Scientist: The target is a heme NO-binding domain-containing protein from a Myxococcales bacterium: MLWAYRAFLMERGYLESVLTRLSDRNRTLLASDDLPSWVDVESFNEAIAAVFDVGGMRLVRDLGAYIADLLVDTRQEPDMEQALERCAKLVSELTSGFQVHFEPLRRVAGRIYIRSVAARQSELAAEAWGAAIERVLQRNCQRAWTLTEDLFEDRGGSTLSVLCDWKRATAAAPDSQRIFAA

The starting minibinder, 70 residues long, is: RKRKYRFNEPFESGEEELAYLIEIARDMVEDDEEQQEVLDEAIEEAEEQEDIEDAMDVISDFIAEYLENN

Computed backbone of the complex, before any changes:
Amino acid sequence: MLWAYRAFLMERGYLESVLTRLSDRNRTLLASDDLPSWVDVESFNEAIAAVFDVGGMRLVRDLGAYIADLLVDTRQEPDMEQALERCAKLVSELTSGFQVHFEPLRRVAGRIYIRSVAARQSELAAEAWGAAIERVLQRNCQRAWTLTEDLFEDRGGSTLSVLCDWKRATAAAPDSQRIFAA
Amino acid sequence: RKRKYRFNEPFESGEEELAYLIEIARDMVEDDEEQQEVLDEAIEEAEEQEDIEDAMDVISDFIAEYLENN
């Protein structure tokens, strides 16, 4: 995760500007040759806030989408429910500060709950999560949207609820099954 | 988005879920008279659907388009 964050900032030309806004701890982590795969919630919140200070909410959402593109590959999954369950499992395994759960609704909709365990995640972090989820959906669906339903404190951490809705690609391949009408 | 849309209860029917989607859409456009009219037309189209999942899809399409343009 820290590797993707650094790569994003290098590609966008913002690395130095963001580094000046980080704590000594986070600057040291980013300068390490052996970047840790794990980031705690407080470090995550700080990292996102530094991005916001440099490029506003657009850059925060761009970061979320970028991380999703690098770390999550759902293009081989035909069912979006299975894709989202795999993503939730992947994030829960790659992080120890976040627990992600997908709750399906009746059809092409669901909720993703993101619990931060030992510290509150910020509203800026919620936007990055929403953008990441939306990006995963958009790579696999005709259209998709996400909406933050709630972010509330929960036993010293927080829980973020994100509503997801999507339109599956048509089961039949329209171009290969086009009916000649004329 | 800062507004709370959700009560943490499962839906008992597709009709309840459809009502929730409509509530979301109405809240999104509450200050936009032009989009309120577009939403009213989408709701009429949704009511014409025989399958509740198709009705929900009509409203979801409206929400997706609104979010893309706003």

Where do they meet?

Colleague: Mostly on the target's strands. Binder helices 1 and 3 cover Trp145, with the target's Leu147, Arg106, Arg143 and Lys167 nearby, and the binder's N-terminal loop reaches Leu105 and Leu147. Residues numbered above 70 are always the target's. All structures and binding changes here are computed, not measured in the lab.

Scientist: Binder Ser60 hydrogen-bonds to Trp145 and Asp165, and Leu67 packs against Trp145. What do alanine in place of Ser60 and glutamine in place of Leu67 do to affinity?

Colleague: They reduce predicted affinity, and no reliable pose emerges. Losing a hydroxyl and a hydrophobic contact could each contribute. The start remains our baseline.

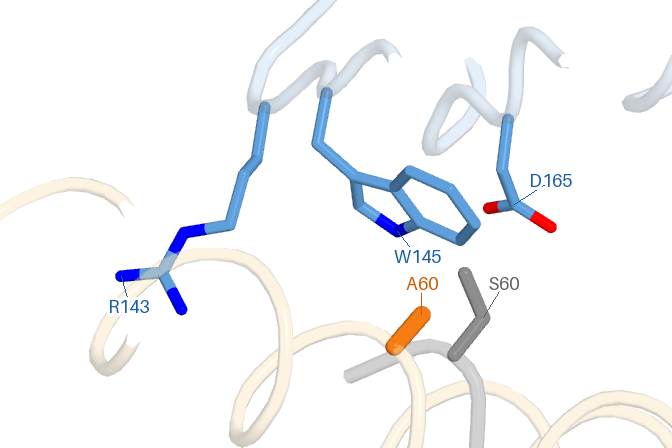
Alanine in place of Ser60 near Arg143, Trp145 and Asp165, with old side chains gray, new ones orange and target residues blue. The close-ups each come from a single predicted structure, whose polar contacts are dashed; the text counts only contacts that most of the models share.

Scientist: With arginine in place of Lys2 and lysine in place of Pro10, neither previously in steady contact, what would you anticipate?

Colleague: A predicted improvement, making this the baseline. Arg2 forms salt bridges with Glu123 and Asp150 and hydrogen-bonds to Leu151's backbone, while Lys10 touches Glu103. Positive charge plausibly suits these acidic neighbours.

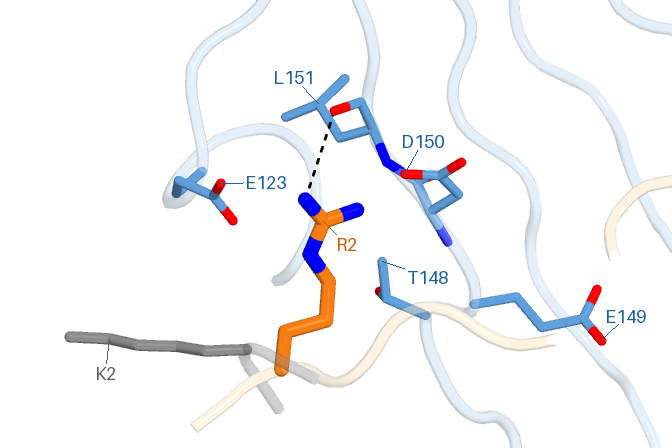
Arginine in place of Lys2, with Glu123, Asp150 and Leu151.

Scientist: Phe11 rests on Leu105, Glu17 pairs with Arg106, and Ala64 grazes Arg143 and Trp145. Alanine in place of Phe11, arginine in place of Glu17, leucine in place of Ala64: gain, loss or wash?

Colleague: A large predicted loss, with no dependable pose. Charge repulsion from Arg106 and lost packing on Leu105 are both possible causes.

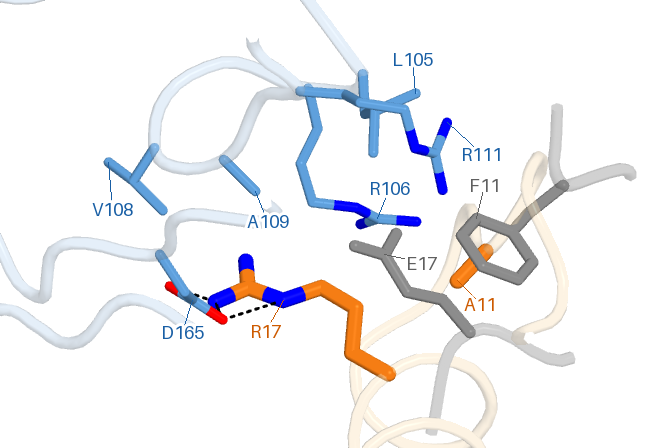
Arginine in place of Glu17 and alanine in place of Phe11, with Leu105 and Arg106.

Scientist: Glu9 brushes Arg111, and Glu47 has no stable contact. How do isoleucine in place of Glu9 and phenylalanine in place of Glu47 affect affinity?

Colleague: They sharply reduce it in the prediction, leaving the pose uncertain. Such sparse contacts don't explain why.

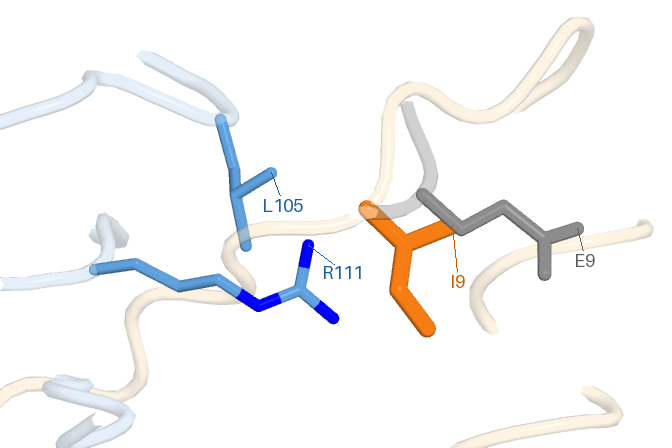
Isoleucine in place of Glu9, overlaid on the earlier pose, with Leu105 and Arg111.

Scientist: Asn8 skims Glu103 and Tyr113, while Glu50 has no steady partner. What do you expect from glutamine in place of Asn8 and aspartate in place of Glu50?

Colleague: Essentially no predicted change, so the baseline stays. Gln8 makes a backbone hydrogen bond with Arg111, and binder Phe7 settles against Arg111 and Glu149. Perhaps offsetting that, Lys10 leaves Glu103 and binder Glu9 approaches its like charge.

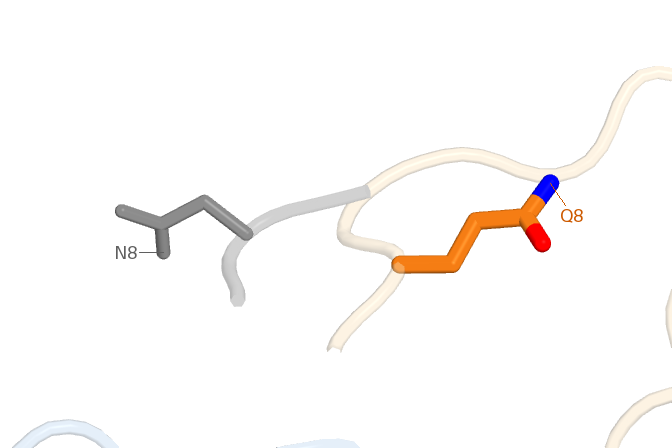
Glutamine in place of Asn8, with the old binder overlaid on the new pose.

Scientist: Neither Arg6 nor Asp51 steadily touches the target. Tyrosine in place of each: gain, loss or wash?

Colleague: A heavy predicted loss, without a trustworthy pose. The contacts offer no explanation.

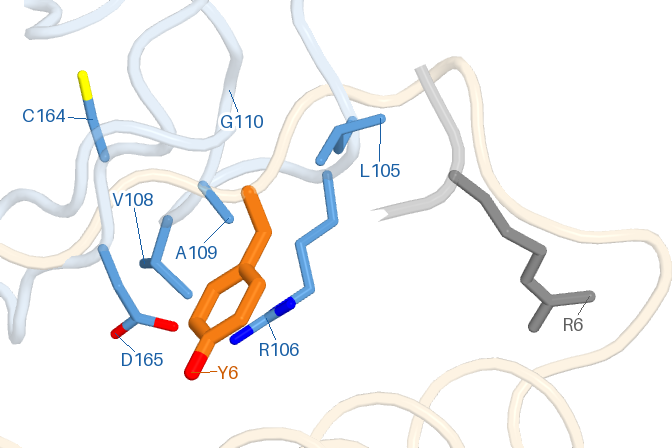
Tyrosine in place of Arg6, overlaid on the earlier pose, with Leu105, Arg106 and Asp165.

Scientist: Arg2 bridges Glu123 and Asp150, and Lys10 touches Glu103. What do glutamine in place of Arg2 and valine in place of Lys10 do?

Colleague: They leave predicted affinity about level, and we keep the baseline. Val10 loses contact, but Gln2 hydrogen-bonds to Glu127 and Glu123's backbone, and binder Arg1 also engages Glu127. Neutral hydrogen bonds can apparently stand in for those salt bridges.

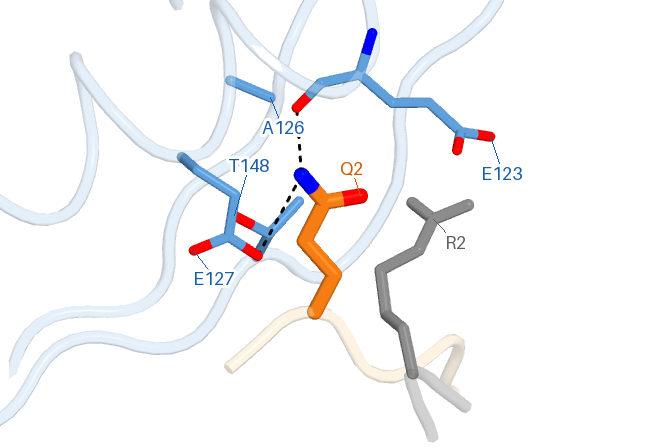
Glutamine in place of Arg2, with the old binder overlaid on the new pose, beside Glu123, Glu127 and Thr148.

Scientist: Asn8 still skims Glu103 and Tyr113, and Glu23 lacks a steady contact. What would you anticipate from glutamine in place of Asn8 with aspartate in place of Glu23?

Colleague: A predicted improvement, and both mutations enter the baseline. Gln8 and Phe7 engage Arg111 as before, and binder Arg3 hydrogen-bonds to Glu149's backbone. Asp23 has no steady partner and the earlier Gln8 variant was neutral, so neither mutation clearly earns the credit.

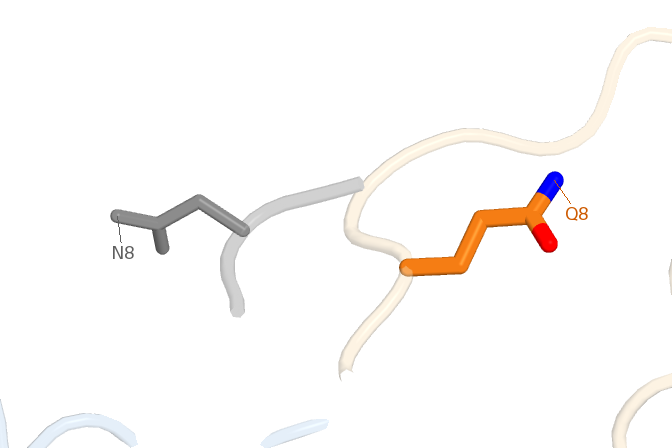
Glutamine in place of Asn8, with the old binder overlaid on the new pose.

Scientist: Glu17 pairs with Arg106, and Leu21 lies against Trp145. Valine in place of Glu17, isoleucine in place of Leu21: gain, loss or wash?

Colleague: A predicted loss. Both contacts vanish, although binder Glu53 picks up Arg106. Valine cannot form a salt bridge, and isoleucine's earlier branching may fit Trp145 poorly.

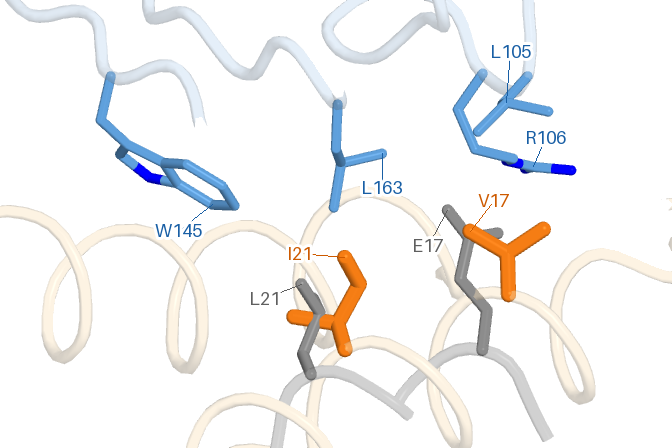
Isoleucine in place of Leu21 and valine in place of Glu17, with Arg106 and Trp145.

Scientist: Phe7 contacts Arg111, Glu149, Asp150 and Ser161, and Asp57 bridges Arg143 and Lys167. What do leucine in place of Phe7 and glutamine in place of Asp57 do?

Colleague: They reduce predicted affinity. Leu7 only grazes Ser161, Gln57 loses both salt bridges, and Arg3 releases Glu149. Which change matters is unclear.

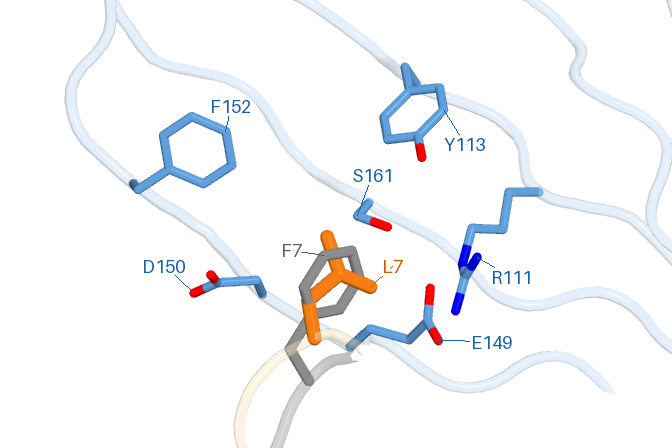
Leucine in place of Phe7, with Arg111, Glu149, Asp150 and Ser161.

Scientist: Glu9 sits near Glu103 and makes a backbone hydrogen bond with Arg111, Glu17 holds Arg106, and Ser60 bonds to Trp145 and Asp165. What about phenylalanine in place of Glu9, aspartate in place of Glu17 and alanine in place of Ser60?

Colleague: A steep predicted decline, with no reliable pose. Aspartate may fall short of Arg106, and alanine lacks serine's hydroxyl, but the effects can't be separated.

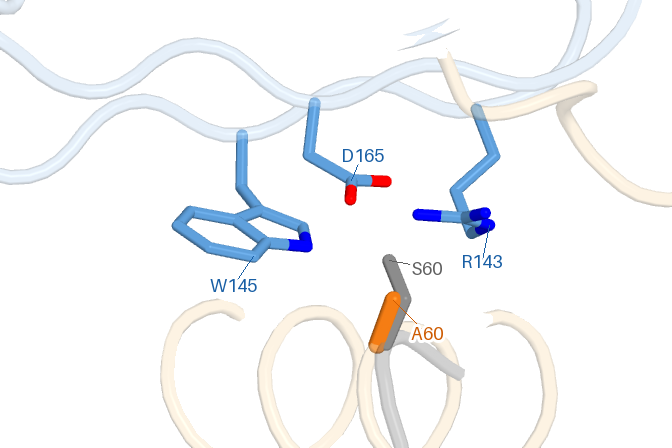
Alanine in place of Ser60, overlaid on the earlier pose, with Arg143, Trp145 and Asp165.

Scientist: Ile24 rests on Leu147, and binder Asp61 bridges Arg143 and Lys167. Valine in place of Ile24, asparagine in place of Asp61: gain, loss or wash?

Colleague: A predicted loss. Val24 still reaches Leu147, but Asn61 keeps only a hydrogen bond to Arg143. Removing a negative charge beside two basic residues is the likelier cause.

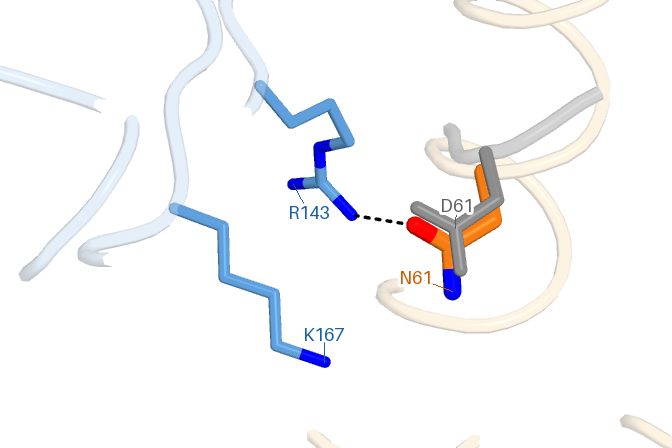
Asparagine in place of Asp61, with Arg143 and Lys167.

Scientist: Phe11 meets Leu105, and Leu67 meets Trp145. What do tryptophan in place of Phe11 and glutamine in place of Leu67 do?

Colleague: They greatly reduce predicted affinity. Trp11 retains Leu105, but Phe7 and Arg3 leave Glu149, and Gln67 trades Trp145 packing for a hydrogen bond to Thr146's backbone. That may poorly replace hydrophobic cover.

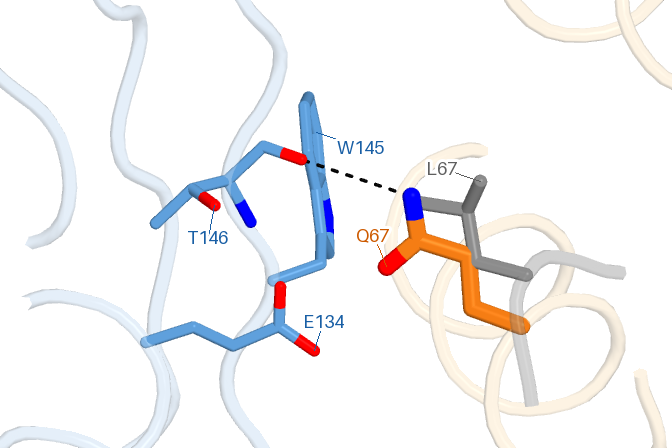
Glutamine in place of Leu67, with Glu134, Trp145 and Thr146.

Scientist: Phe11 touches Leu105, while Leu21 and Ile63 touch Trp145. What would you expect from tryptophan in place of Phe11, isoleucine in place of Leu21 and phenylalanine in place of Ile63?

Colleague: A large predicted decline. Both aromatics keep those partners, but Ile21 loses Trp145 and binder Met28 loses Leu147. Phe7 again leaves Glu149, suggesting that the bulkier Trp11 displaces the loop.

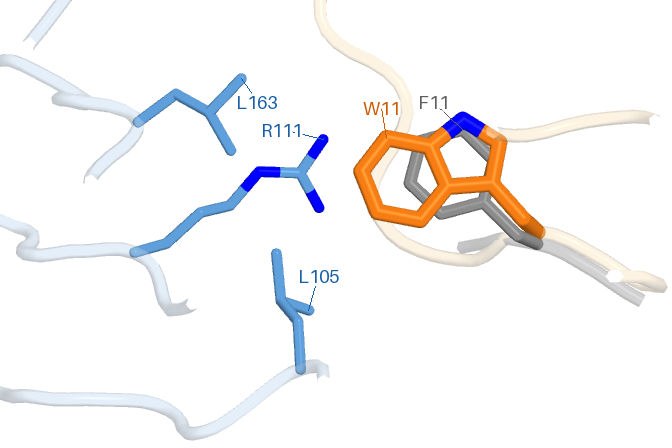
Tryptophan in place of Phe11, with Leu105, Arg111 and Leu163.

Scientist: Phe7 lies against Arg111 and Glu149, and Glu9 bonds to Arg111 near Glu103. Leucine in place of Phe7, lysine in place of Glu9: gain, loss or wash?

Colleague: A large predicted loss. Leu7 makes just a backbone hydrogen bond with Arg111, which Lys9 only brushes. Reversing the charge might suit Glu103, but could repel Arg111.

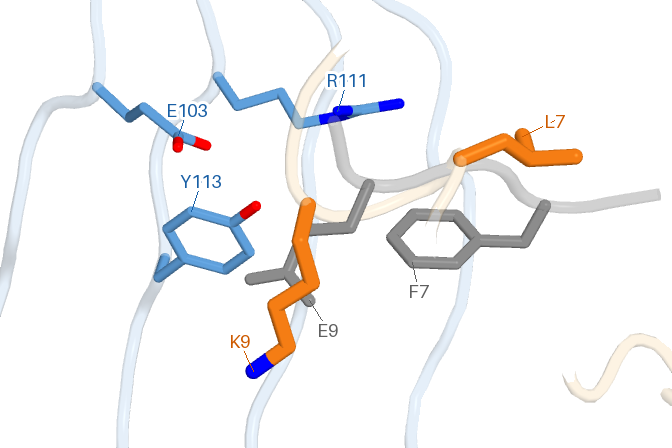
Leucine in place of Phe7 and lysine in place of Glu9, with the old binder overlaid on the new pose, beside Glu103, Arg111 and Tyr113.

Scientist: Tyr5 grazes Leu147 through Glu149, Phe7 contacts Arg111 and Glu149, and Asp57 bridges Arg143 and Lys167. What do histidine in place of Tyr5, alanine in place of Phe7 and serine in place of Asp57 do?

Colleague: They raise predicted affinity, giving a new baseline. His5 grazes Glu149, Ala7 rests on it, and Ser57 loses the salt bridges. Binder Arg1 now bonds to Glu127 and pairs with Glu134, despite approaching the target's Arg61. Smaller side chains may let the loop reseat; evidently neither Phe7's ring nor Asp57's charge is indispensable.

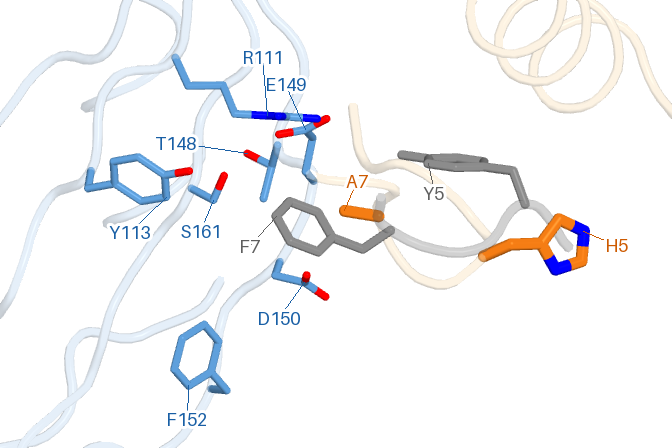
Alanine in place of Phe7 and histidine in place of Tyr5, with Arg111, Thr148 and Glu149.

Scientist: Lys4 has no steady contact, Glu17 pairs with Arg106, and Met28 covers Leu147. What would you anticipate from arginine in place of Lys4, histidine in place of Glu17 and glutamine in place of Met28?

Colleague: A steep predicted decline, with the pose unresolved. Removing Arg106's acidic partner and making Leu147's neighbour polar could both hurt.

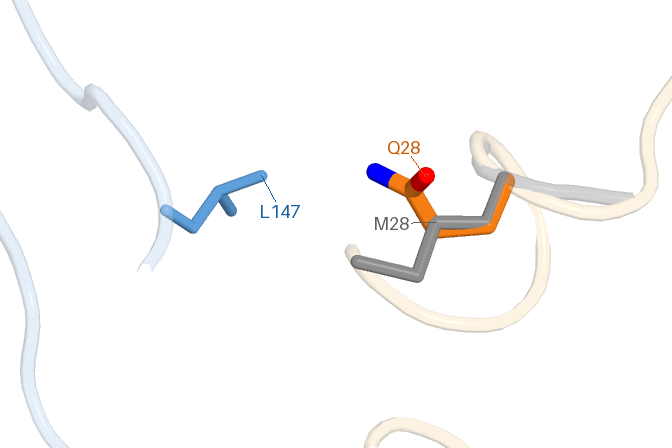
Glutamine in place of Met28, overlaid on the earlier pose, with Leu147.

Scientist: Lys4 remains unpaired, and Phe11 sits on Leu105. Arginine in place of Lys4, proline in place of Phe11: gain, loss or wash?

Colleague: A large predicted loss. Arg4 gains a salt bridge with Glu123, but Pro11 hardly reaches Leu105, and Arg1 releases Glu127 and Glu134. The loop probably loses anchoring at both ends.

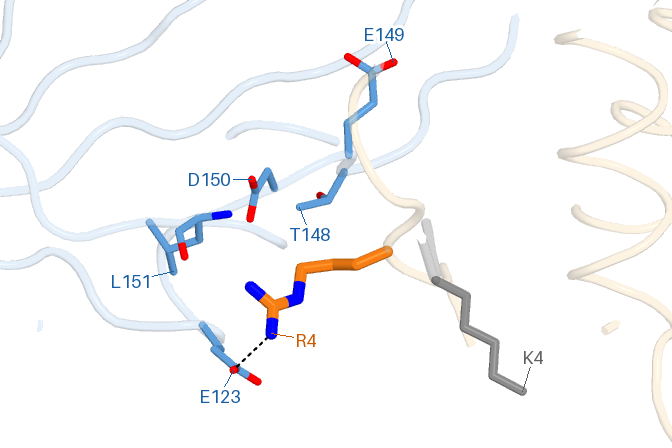
Arginine in place of Lys4, with the old binder overlaid on the new pose, beside Glu123 and Asp150.

Scientist: Which design comes out best?

Colleague: The one carrying Arg2, His5, Ala7, Gln8, Lys10, Asp23 and Ser57. Its predicted binding is far better than the start's, with a confidently modelled interface: RRRKHRAQEKFESGEEELAYLIDIARDMVEDDEEQQEVLDEAIEEAEEQEDIEDAMSVISDFIAEYLENN

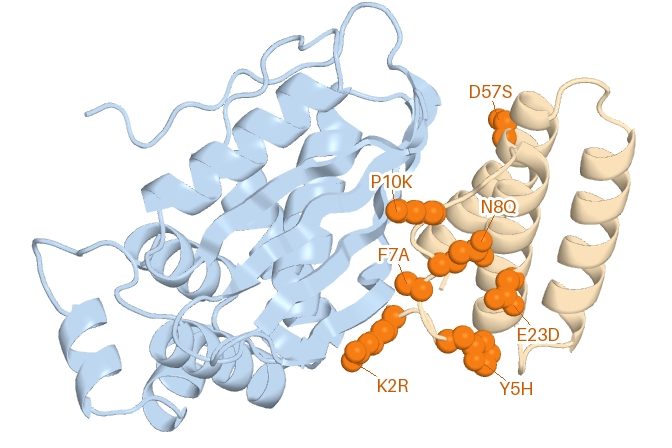
The final complex, with the target pale blue, the binder pale orange and side chains differing from the start as orange spheres.

Scientist: So what does this target want?

Colleague: The predictions favor hydrophobic cover: binder Leu21, Ile63 and Leu67 on Trp145, Ile24 and Met28 on Leu147, and Phe11 on Leu105. Around that, they favor Glu17 facing Arg106, Asp61 facing Arg143 and Lys167, and Ser60's hydroxyl near Trp145 and Asp165. The binder's N-terminus seems to suit basic or hydrogen-bonding side chains toward Glu123, Glu127 and Glu134, with its backbone paired to Thr148. Positions 7 and 57 can be small.

Since mutations always come in groups, individual verdicts are inferences. Still, the predictions argue against replacing Glu9, Phe11, Glu17 or Ser60, neutralizing Asp61, putting isoleucine at 21, or making the hydrophobic cover polar.